Side-chain swaps in a minibinder against sporulation protein YqfC

The starting design is an 87-residue minibinder that lays three helices and a connecting loop against a surface made mostly of strands on its target, the sporulation protein YqfC from an unclassified Candidatus Arthromitus. All structures and effects on binding described here are computed, not measured.

Target sequence: MGKFIDDIKDVMVNKLDIPREIVKNSYKVIIDGDEFITIENHKGILKFQSDEIILRVDGGNFIIKGSKFVIVYISGKTIKLMGNIRGVNYDQL

Starting design: NANFDAAEYNDPEYQKAAKEPLKVDPDADPEEFIEDLEDVIEILEEFLEALDEAEEEGGDPEEIEERRAFIQANIKKLKRGLKVLRQ

Predicted structure:
């Protein structure tokens, strides 16, 4: 049963255009007003500058634009920042 | 941005956030939290090394110093967190 189900899931992912986040673990972003942003399940920090922070996430890059960012929490693959958030983008790779 | 570091450093809300202790999950294993902090510090120090290389290759000194100061301020906060946890 398990092997047969896993084979069916592989076929569905590869041939039925199922969104990747359903099959693979996705990241989560939490924005509290314009002051706090938390990213869960990121895959690393690619850029860390006063006006732009880029995190690697599943399937692409998550880009945070703003100013005066300060790290306020780190645990595992979660990072929380305080700062002035002007915008966020997801760039698919 | 002639005085970015001075003006931004003197912002009361920035200084308050930069000086506040890192938040800690009281149920977390302290050794795992220390390890997570060390991992992020290592990544940030790699960015500092990249800035050192850019400066040696003739990069704009004012831009490089601004980026260095920003990264160093965050490393300083993380290192203060490590110091408290190891006491």
């Amino acid at each position: 049963m398990g092997k047969f189900i896993d084979d069916i899931k592989d076929v569905m992912v590869n041939k039925l255009d199922i969104p990747r986040e359903i099959v693979k673990n996705s990241y989560k972003v939490i924005i509290d007003g314009d002051e706090f942003i938390t990213i869960e399940n990121h895959k690393g920090i690619l850029k860390f500058q006063s006006d732009e922070i880029i995190l690697r996430v599943d399937g692409g890059n998550f880009i945070i634009k703003g100013s005066k960012f300060v790290i306020v929490y780190i645990s595992g693959k979660t990072i929380k920042l305080m700062g002035n958030i002007r915008g966020v983008n997801y760039d698919q790779l | 941005n002639a005085n970015f570091d001075a003006a931004e450093y003197n912002d009361p809300e920035y200084q308050k956030a930069a000086k506040e202790p890192l938040k800690v999950d009281p149920d977390a294993d302290p050794e795992e939290f220390i390890e997570d902090l060390e991992d992020v510090i290592e990544i940030l120090e790699e960015f500092l090394e990249a800035l050192d290389e850019a400066e040696e290759e003739g990069g704009d000194p004012e831009e490089i110093e601004e980026r260095r100061a920003f990264i160093q301020a965050n490393i300083k906060k993380l290192k203060r967190g490590l110091k408290v946890l190891r006491q």

Binder helix 1 sits by target K68, V70 and M82, and the following loop runs along target I71 to Y73. Helix 2 stretches from target I74 and G76 to the segment from I45 to F48, while helix 3 covers target F48 to S50 and F69 to I71. Every swap is in the binder, and each mutant is compared with the baseline, meaning the best design up to that point.

The swap of F to L at position 70 is predicted to impair binding severely. Binder F70, on helix 3, rests against target F48, Q49, S50 and F69, whereas the mutant cannot be placed on the target with confidence. Leucine is hydrophobic too, but it probably cannot replace the broad ring face at this partly aromatic site.

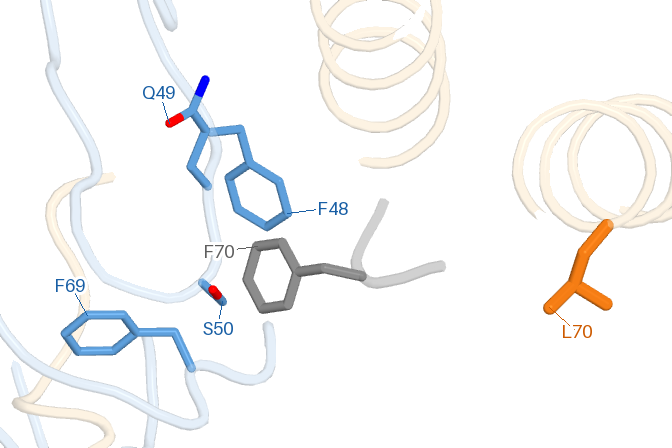
F to L at position 70, overlaid on the earlier design's pose, with the old side chain in gray, the new one in orange and target F48, Q49, S50 and F69 in blue. The close-ups each come from a single predicted structure, whose polar contacts are dashed; a bond that most other predictions lack is treated as absent in the text.

With K to W at position 23, predicted binding is about the same, and K23 stays. Either residue at this loop position makes a backbone-to-backbone hydrogen bond with target V72 and lies against target Y73. The bond uses no side-chain atoms, which may be why so different a residue is tolerated.

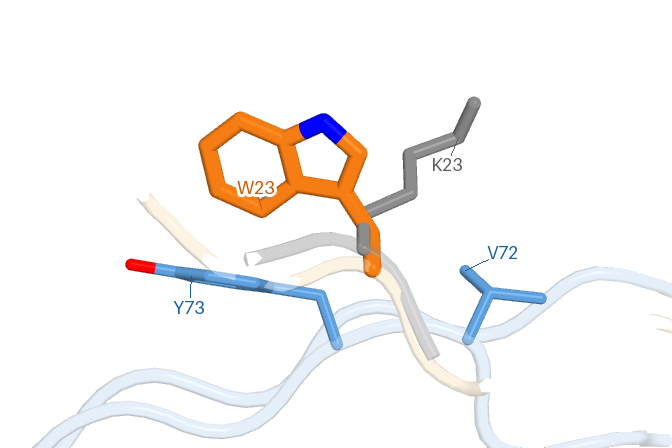
K to W at position 23, beside target V72 and Y73.

The calculation is indifferent to L to I at position 78, so the baseline stands. On helix 3, L78 touches target I71 and I74; isoleucine keeps only I74, and binder E13 gains a contact with target M82. This hydrophobic spot appears to accept a small change of shape.

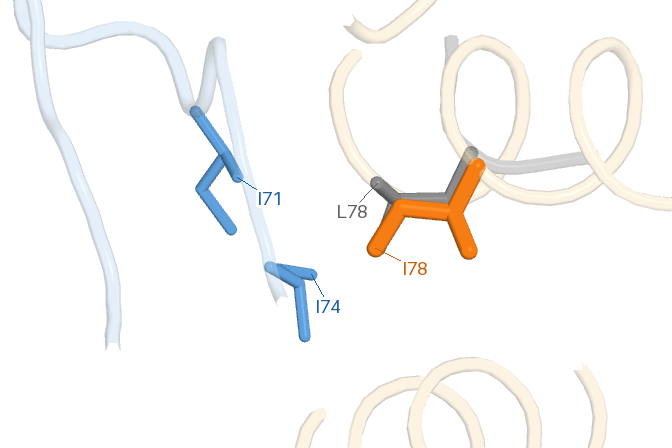
L to I at position 78, with target I71 and I74.

A mutant combining K to N at position 23 with E to G at position 46 is a better predicted binder and becomes the baseline. N23 keeps the backbone bond to target V72 and the contact with target Y73, and position 46, on helix 2, has no steady target contact before or after. The contacts do not explain the gain, and neither swap can be credited alone.

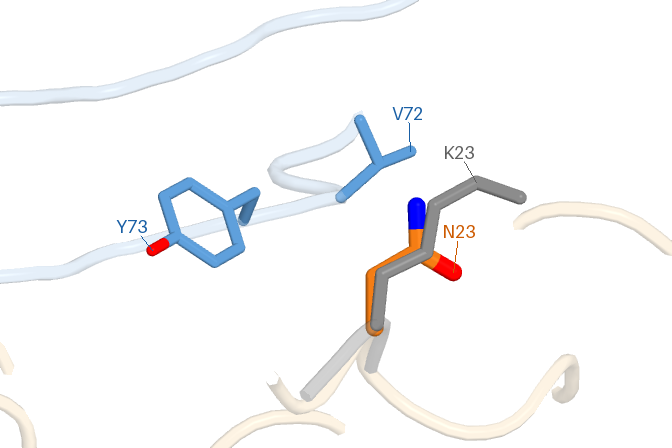
K to N at position 23, next to target V72 and Y73.

The swap of F to Y at position 70 is strongly disfavored by the calculation. Tyrosine retains the contacts with target F48, Q49, S50 and F69 and even adds a hydrogen bond to the backbone of F69, so lost contacts are not the explanation. Possibly the hydroxyl crowds the site, or costs more to strip of water than the new bond repays.

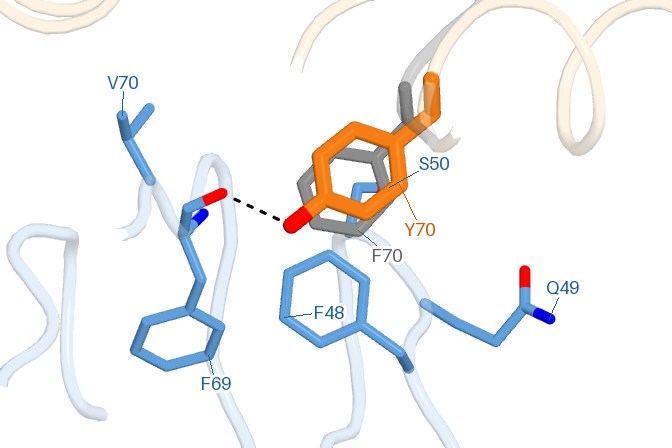
F to Y at position 70, among target F48, Q49, S50, F69 and V70.

Changing N to G at position 23 leaves predicted binding essentially unchanged, and N23 is retained. Glycine preserves the backbone bond to target V72 but gives up target Y73, which binder D25 now touches. The neighboring residue may make up for the missing side chain.

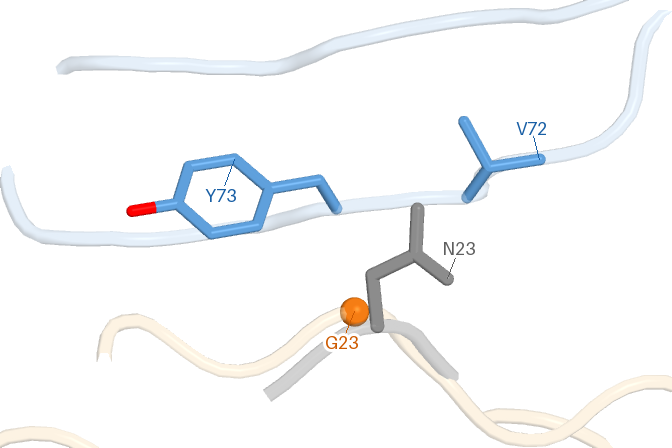
N to G at position 23, with target V72 and Y73.

The mutant with F to Q at position 47 is predicted to bind far worse. Binder F47 extends from helix 2 across target I45, L46, K47 and F48; with glutamine, no reliable binding arrangement emerges. A flexible polar side chain is presumably a poor cover for this largely hydrophobic patch.

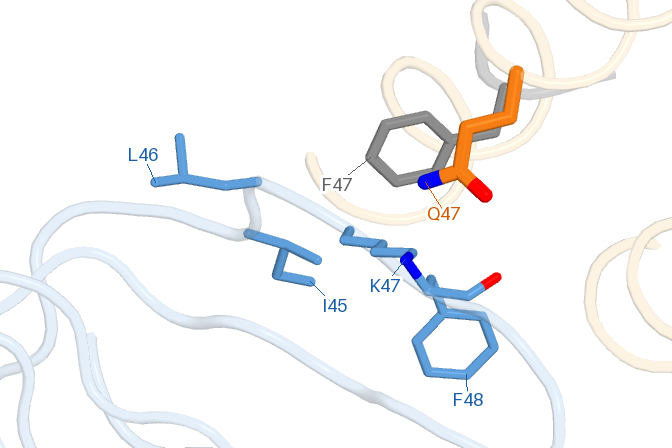
F to Q at position 47, overlaid on the earlier design's pose, with target I45, L46, K47 and F48.

The swap of R to N at position 67 is predicted to improve binding and is carried forward. In the baseline, this helix 3 arginine touches and hydrogen-bonds to target Q49 and forms a salt bridge with target D51. Asparagine still touches Q49 but trades those polar links for hydrogen bonds to target S50, including its backbone. Binder N74 also gains a bond to the backbone of target F69. A short polar side chain may let the helix settle more snugly, with less flexibility to lose on binding.

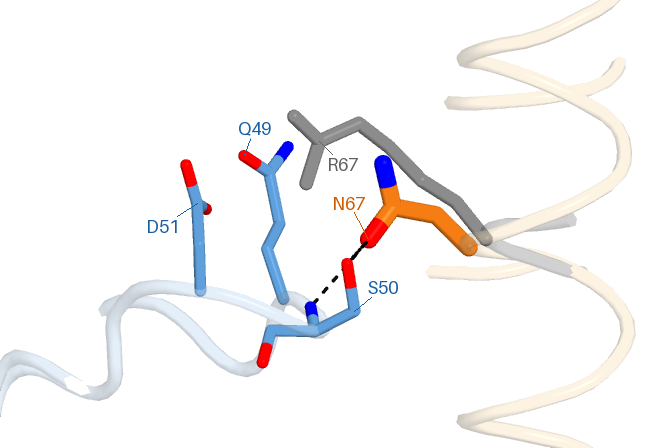
R to N at position 67, near target Q49, S50 and D51.

Changing F to T at position 47 gives a much poorer predicted binder. Where the ring spans target I45 to F48, threonine only grazes F48. Binder V40 picks up target I45, but this apparently cannot compensate for a side chain too short to cover the patch.

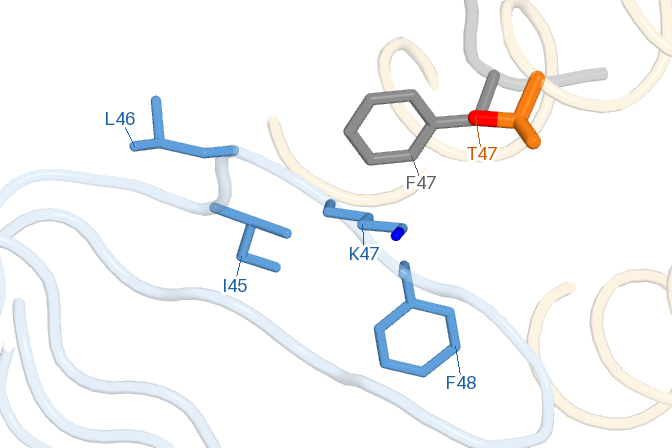
F to T at position 47, facing target I45, L46, K47 and F48.

The swap of F to L at position 33 is favored by the calculation and joins the baseline. By this stage F33, on helix 2, makes only marginal contact with target I74. Leucine instead sits against target S75, and binder D25 gains a contact with target Y73. The smaller, more adaptable side chain may fit this end of the interface better than a rigid ring.

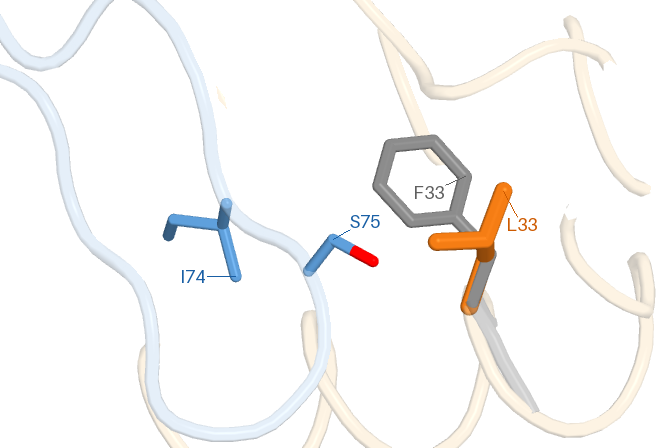
F to L at position 33, beside target I74 and S75.

On this baseline, N to G at position 23 is again neutral in the calculation and is not adopted. Glycine loses target Y73 but makes backbone bonds to target I74 as well as V72, and binder L22 gains contacts with target Y73 and I74. Meanwhile binder D11, D25 and L78 lose touch with target K68, Y73 and I74, respectively. The gains and losses seem to cancel.

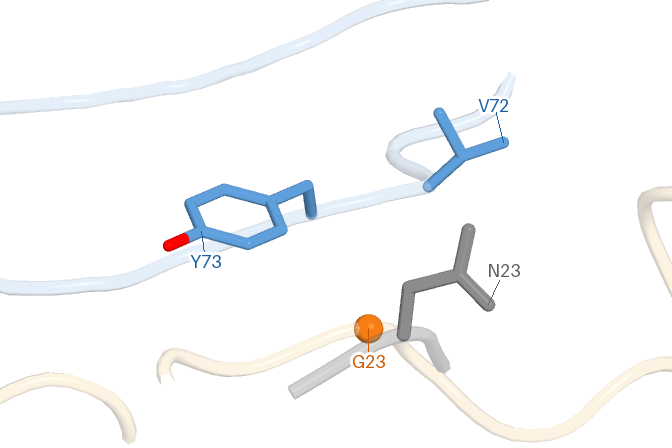
N to G at position 23, alongside target V72 and Y73.

The mutant with I to V at position 43 is predicted to bind about as well as the baseline, which is kept. Both side chains merely brush target I45 from helix 2, so trimming one carbon probably removes little from the interface.

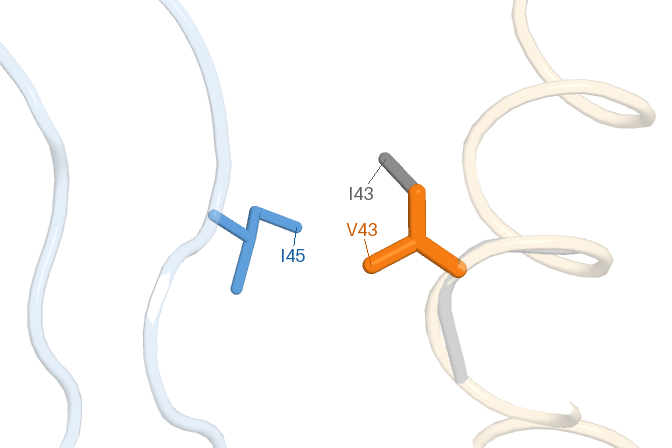
I to V at position 43, near target I45.

Swapping F to R at position 47 is predicted to impair binding. The ring's coverage of target I45 to F48 shrinks to a glancing contact with L46. Binder I43 closes on target I45, while binder D11 loses target K68. Arginine is large, so the patch seems to call for a flat nonpolar surface as well as bulk; repulsion from target K47 might also contribute.

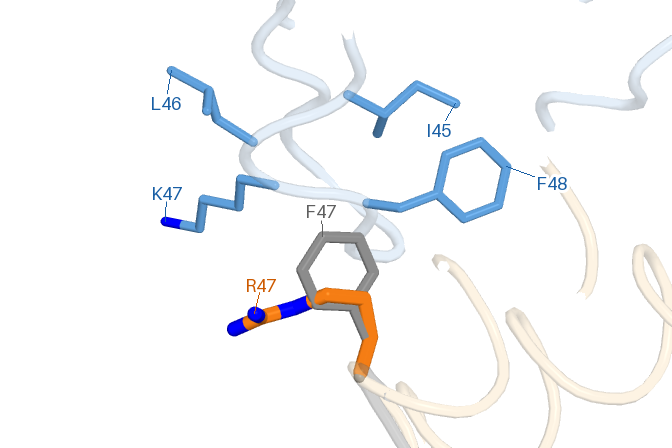
F to R at position 47, with target I45, L46, K47 and F48.

With V to A at position 24, the calculation shows no clear change, and V24 remains. This loop residue only skims target Y73 in either form, suggesting that its side chain adds little to the interface.

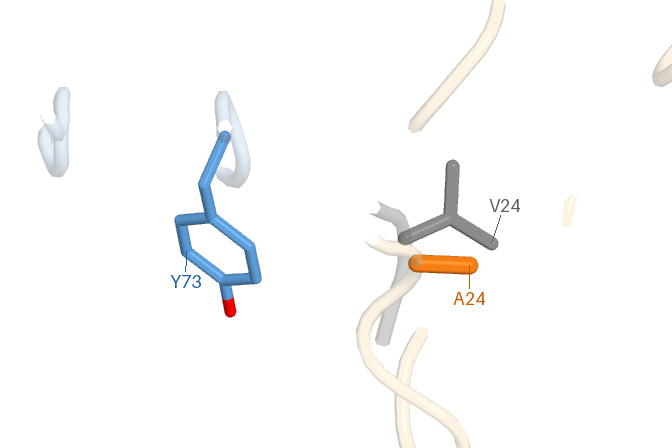
V to A at position 24, beside target Y73.

The mutant carrying L to Q at position 22 is a poorer predicted binder. Leucine lies against target I71 and V72, whereas glutamine moves to target Y73 and I74 and hydrogen-bonds to the I74 backbone. Binder K77 gains packing against target I71 and V72, but binder N23 loses its backbone bond to V72, and binder D11 and D25 lose target K68 and Y73, respectively. Leucine may therefore hold the loop in register with the target strand.

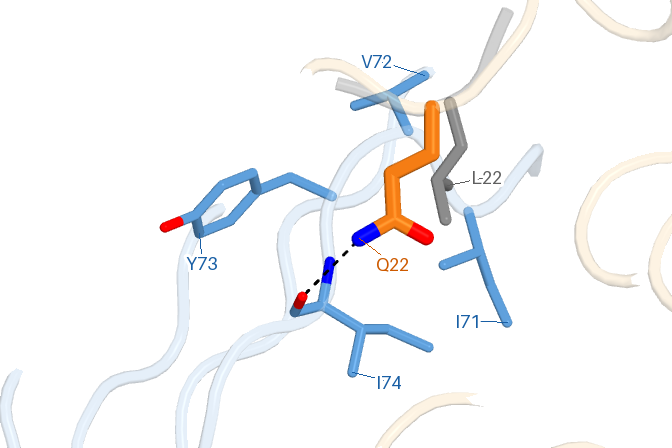
L to Q at position 22, along target I71, V72, Y73 and I74.

With E to R at position 20, the design is predicted to bind better and becomes the baseline. Neither residue at this loop position contacts the target steadily. Elsewhere, binder Y14 gains a hydrogen bond to the backbone of target F69 as binder N74 loses its own, binder A17 leaves target M82, and binder E13 is no longer close to the like-charged target E35. The benefit may be indirect, through a shift of helix 1 or a less negative binder, but the contacts do not settle the cause.

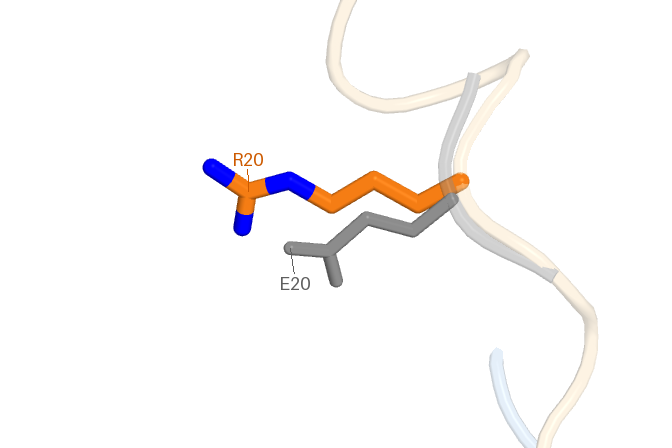
E to R at position 20, with no target residue near enough to be drawn.

The swap of F to H at position 70 is disfavored by the calculation. Histidine meets the same target residues, F48, Q49, S50 and F69. The bond to the target F69 backbone passes from binder Y14 back to N74, and binder A17 regains target M82. Taken with leucine and tyrosine, this smaller, more polar ring suggests that the site prefers a side chain that is both aromatic and wholly nonpolar.

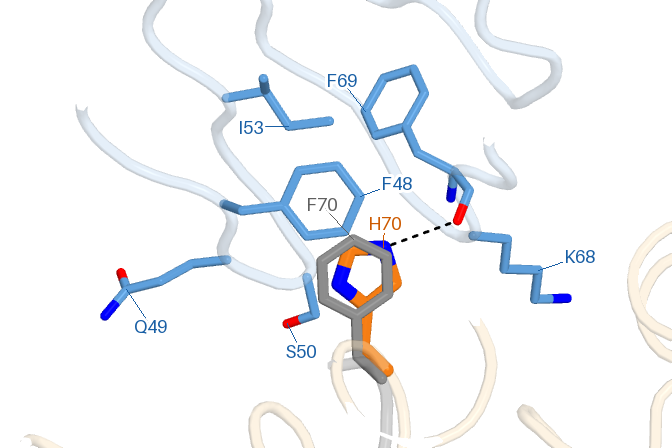
F to H at position 70, among target F48, Q49, S50, I53, K68 and F69.

Changing V to I at position 40 has no appreciable effect on predicted binding, and V40 is kept. From helix 2, valine touches target I74, and isoleucine also reaches target I45. There appears to be room for the extra carbon but little reward for it.

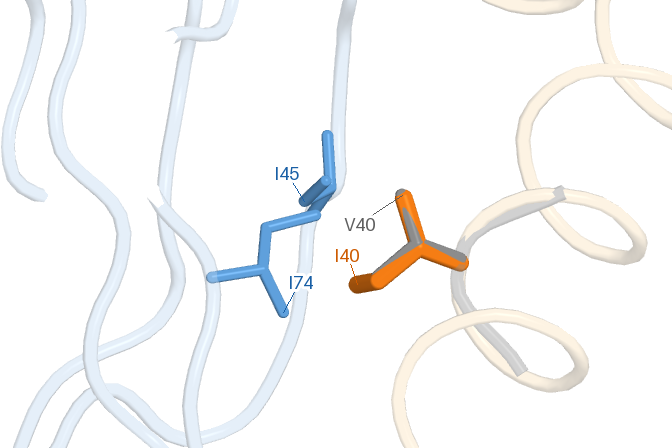
V to I at position 40, with target I45 and I74.

The best design overall is a far better predicted binder than the start, and its interface is modelled with confidence. It carries E to R at position 20, K to N at position 23, F to L at position 33, E to G at position 46 and R to N at position 67.

Final design: NANFDAAEYNDPEYQKAAKRPLNVDPDADPEELIEDLEDVIEILEGFLEALDEAEEEGGDPEEIEENRAFIQANIKKLKRGLKVLRQ

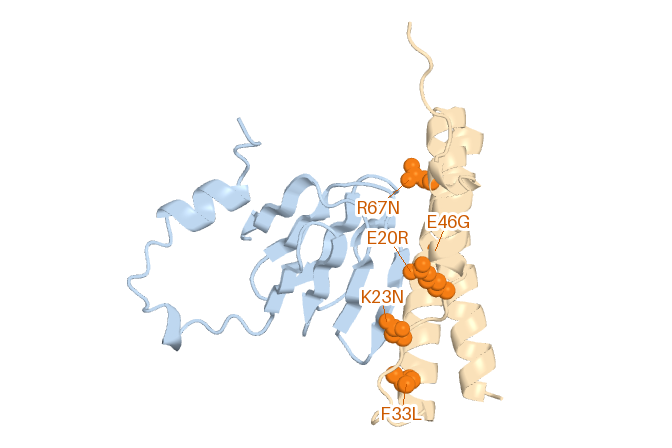
The final complex, with the target in pale blue, the binder in pale orange and the side chains that differ from the start as orange spheres.

Against this target, the predictions favor a binder anchored by phenylalanines: F47 over target I45 to F48, and F70 against target F48 to S50 and F69. They also favor hydrophobic L22 against target I71 and V72, next to a backbone bond from binder position 23, where the side chain can vary widely. Toward the ends of the interface, they prefer a short hydrogen-bonding asparagine at position 67, by target S50, and leucine at position 33, by target S75. Binder R20 and the pairing of N23 with G46 are favored for less clear reasons.

In the model, binder L37, V40, L44 and L78 supply further hydrophobic packing, while binder Y14, D36, N74 and K77 hydrogen-bond to the target backbone, although of these only positions 40 and 78 are probed. Conservative swaps there, or at positions 24 and 43, bring no predicted gain. The calculations argue against polar or charged residues at position 47, glutamine at position 22, and even close relatives of phenylalanine at position 70, including one that adds a hydrogen bond.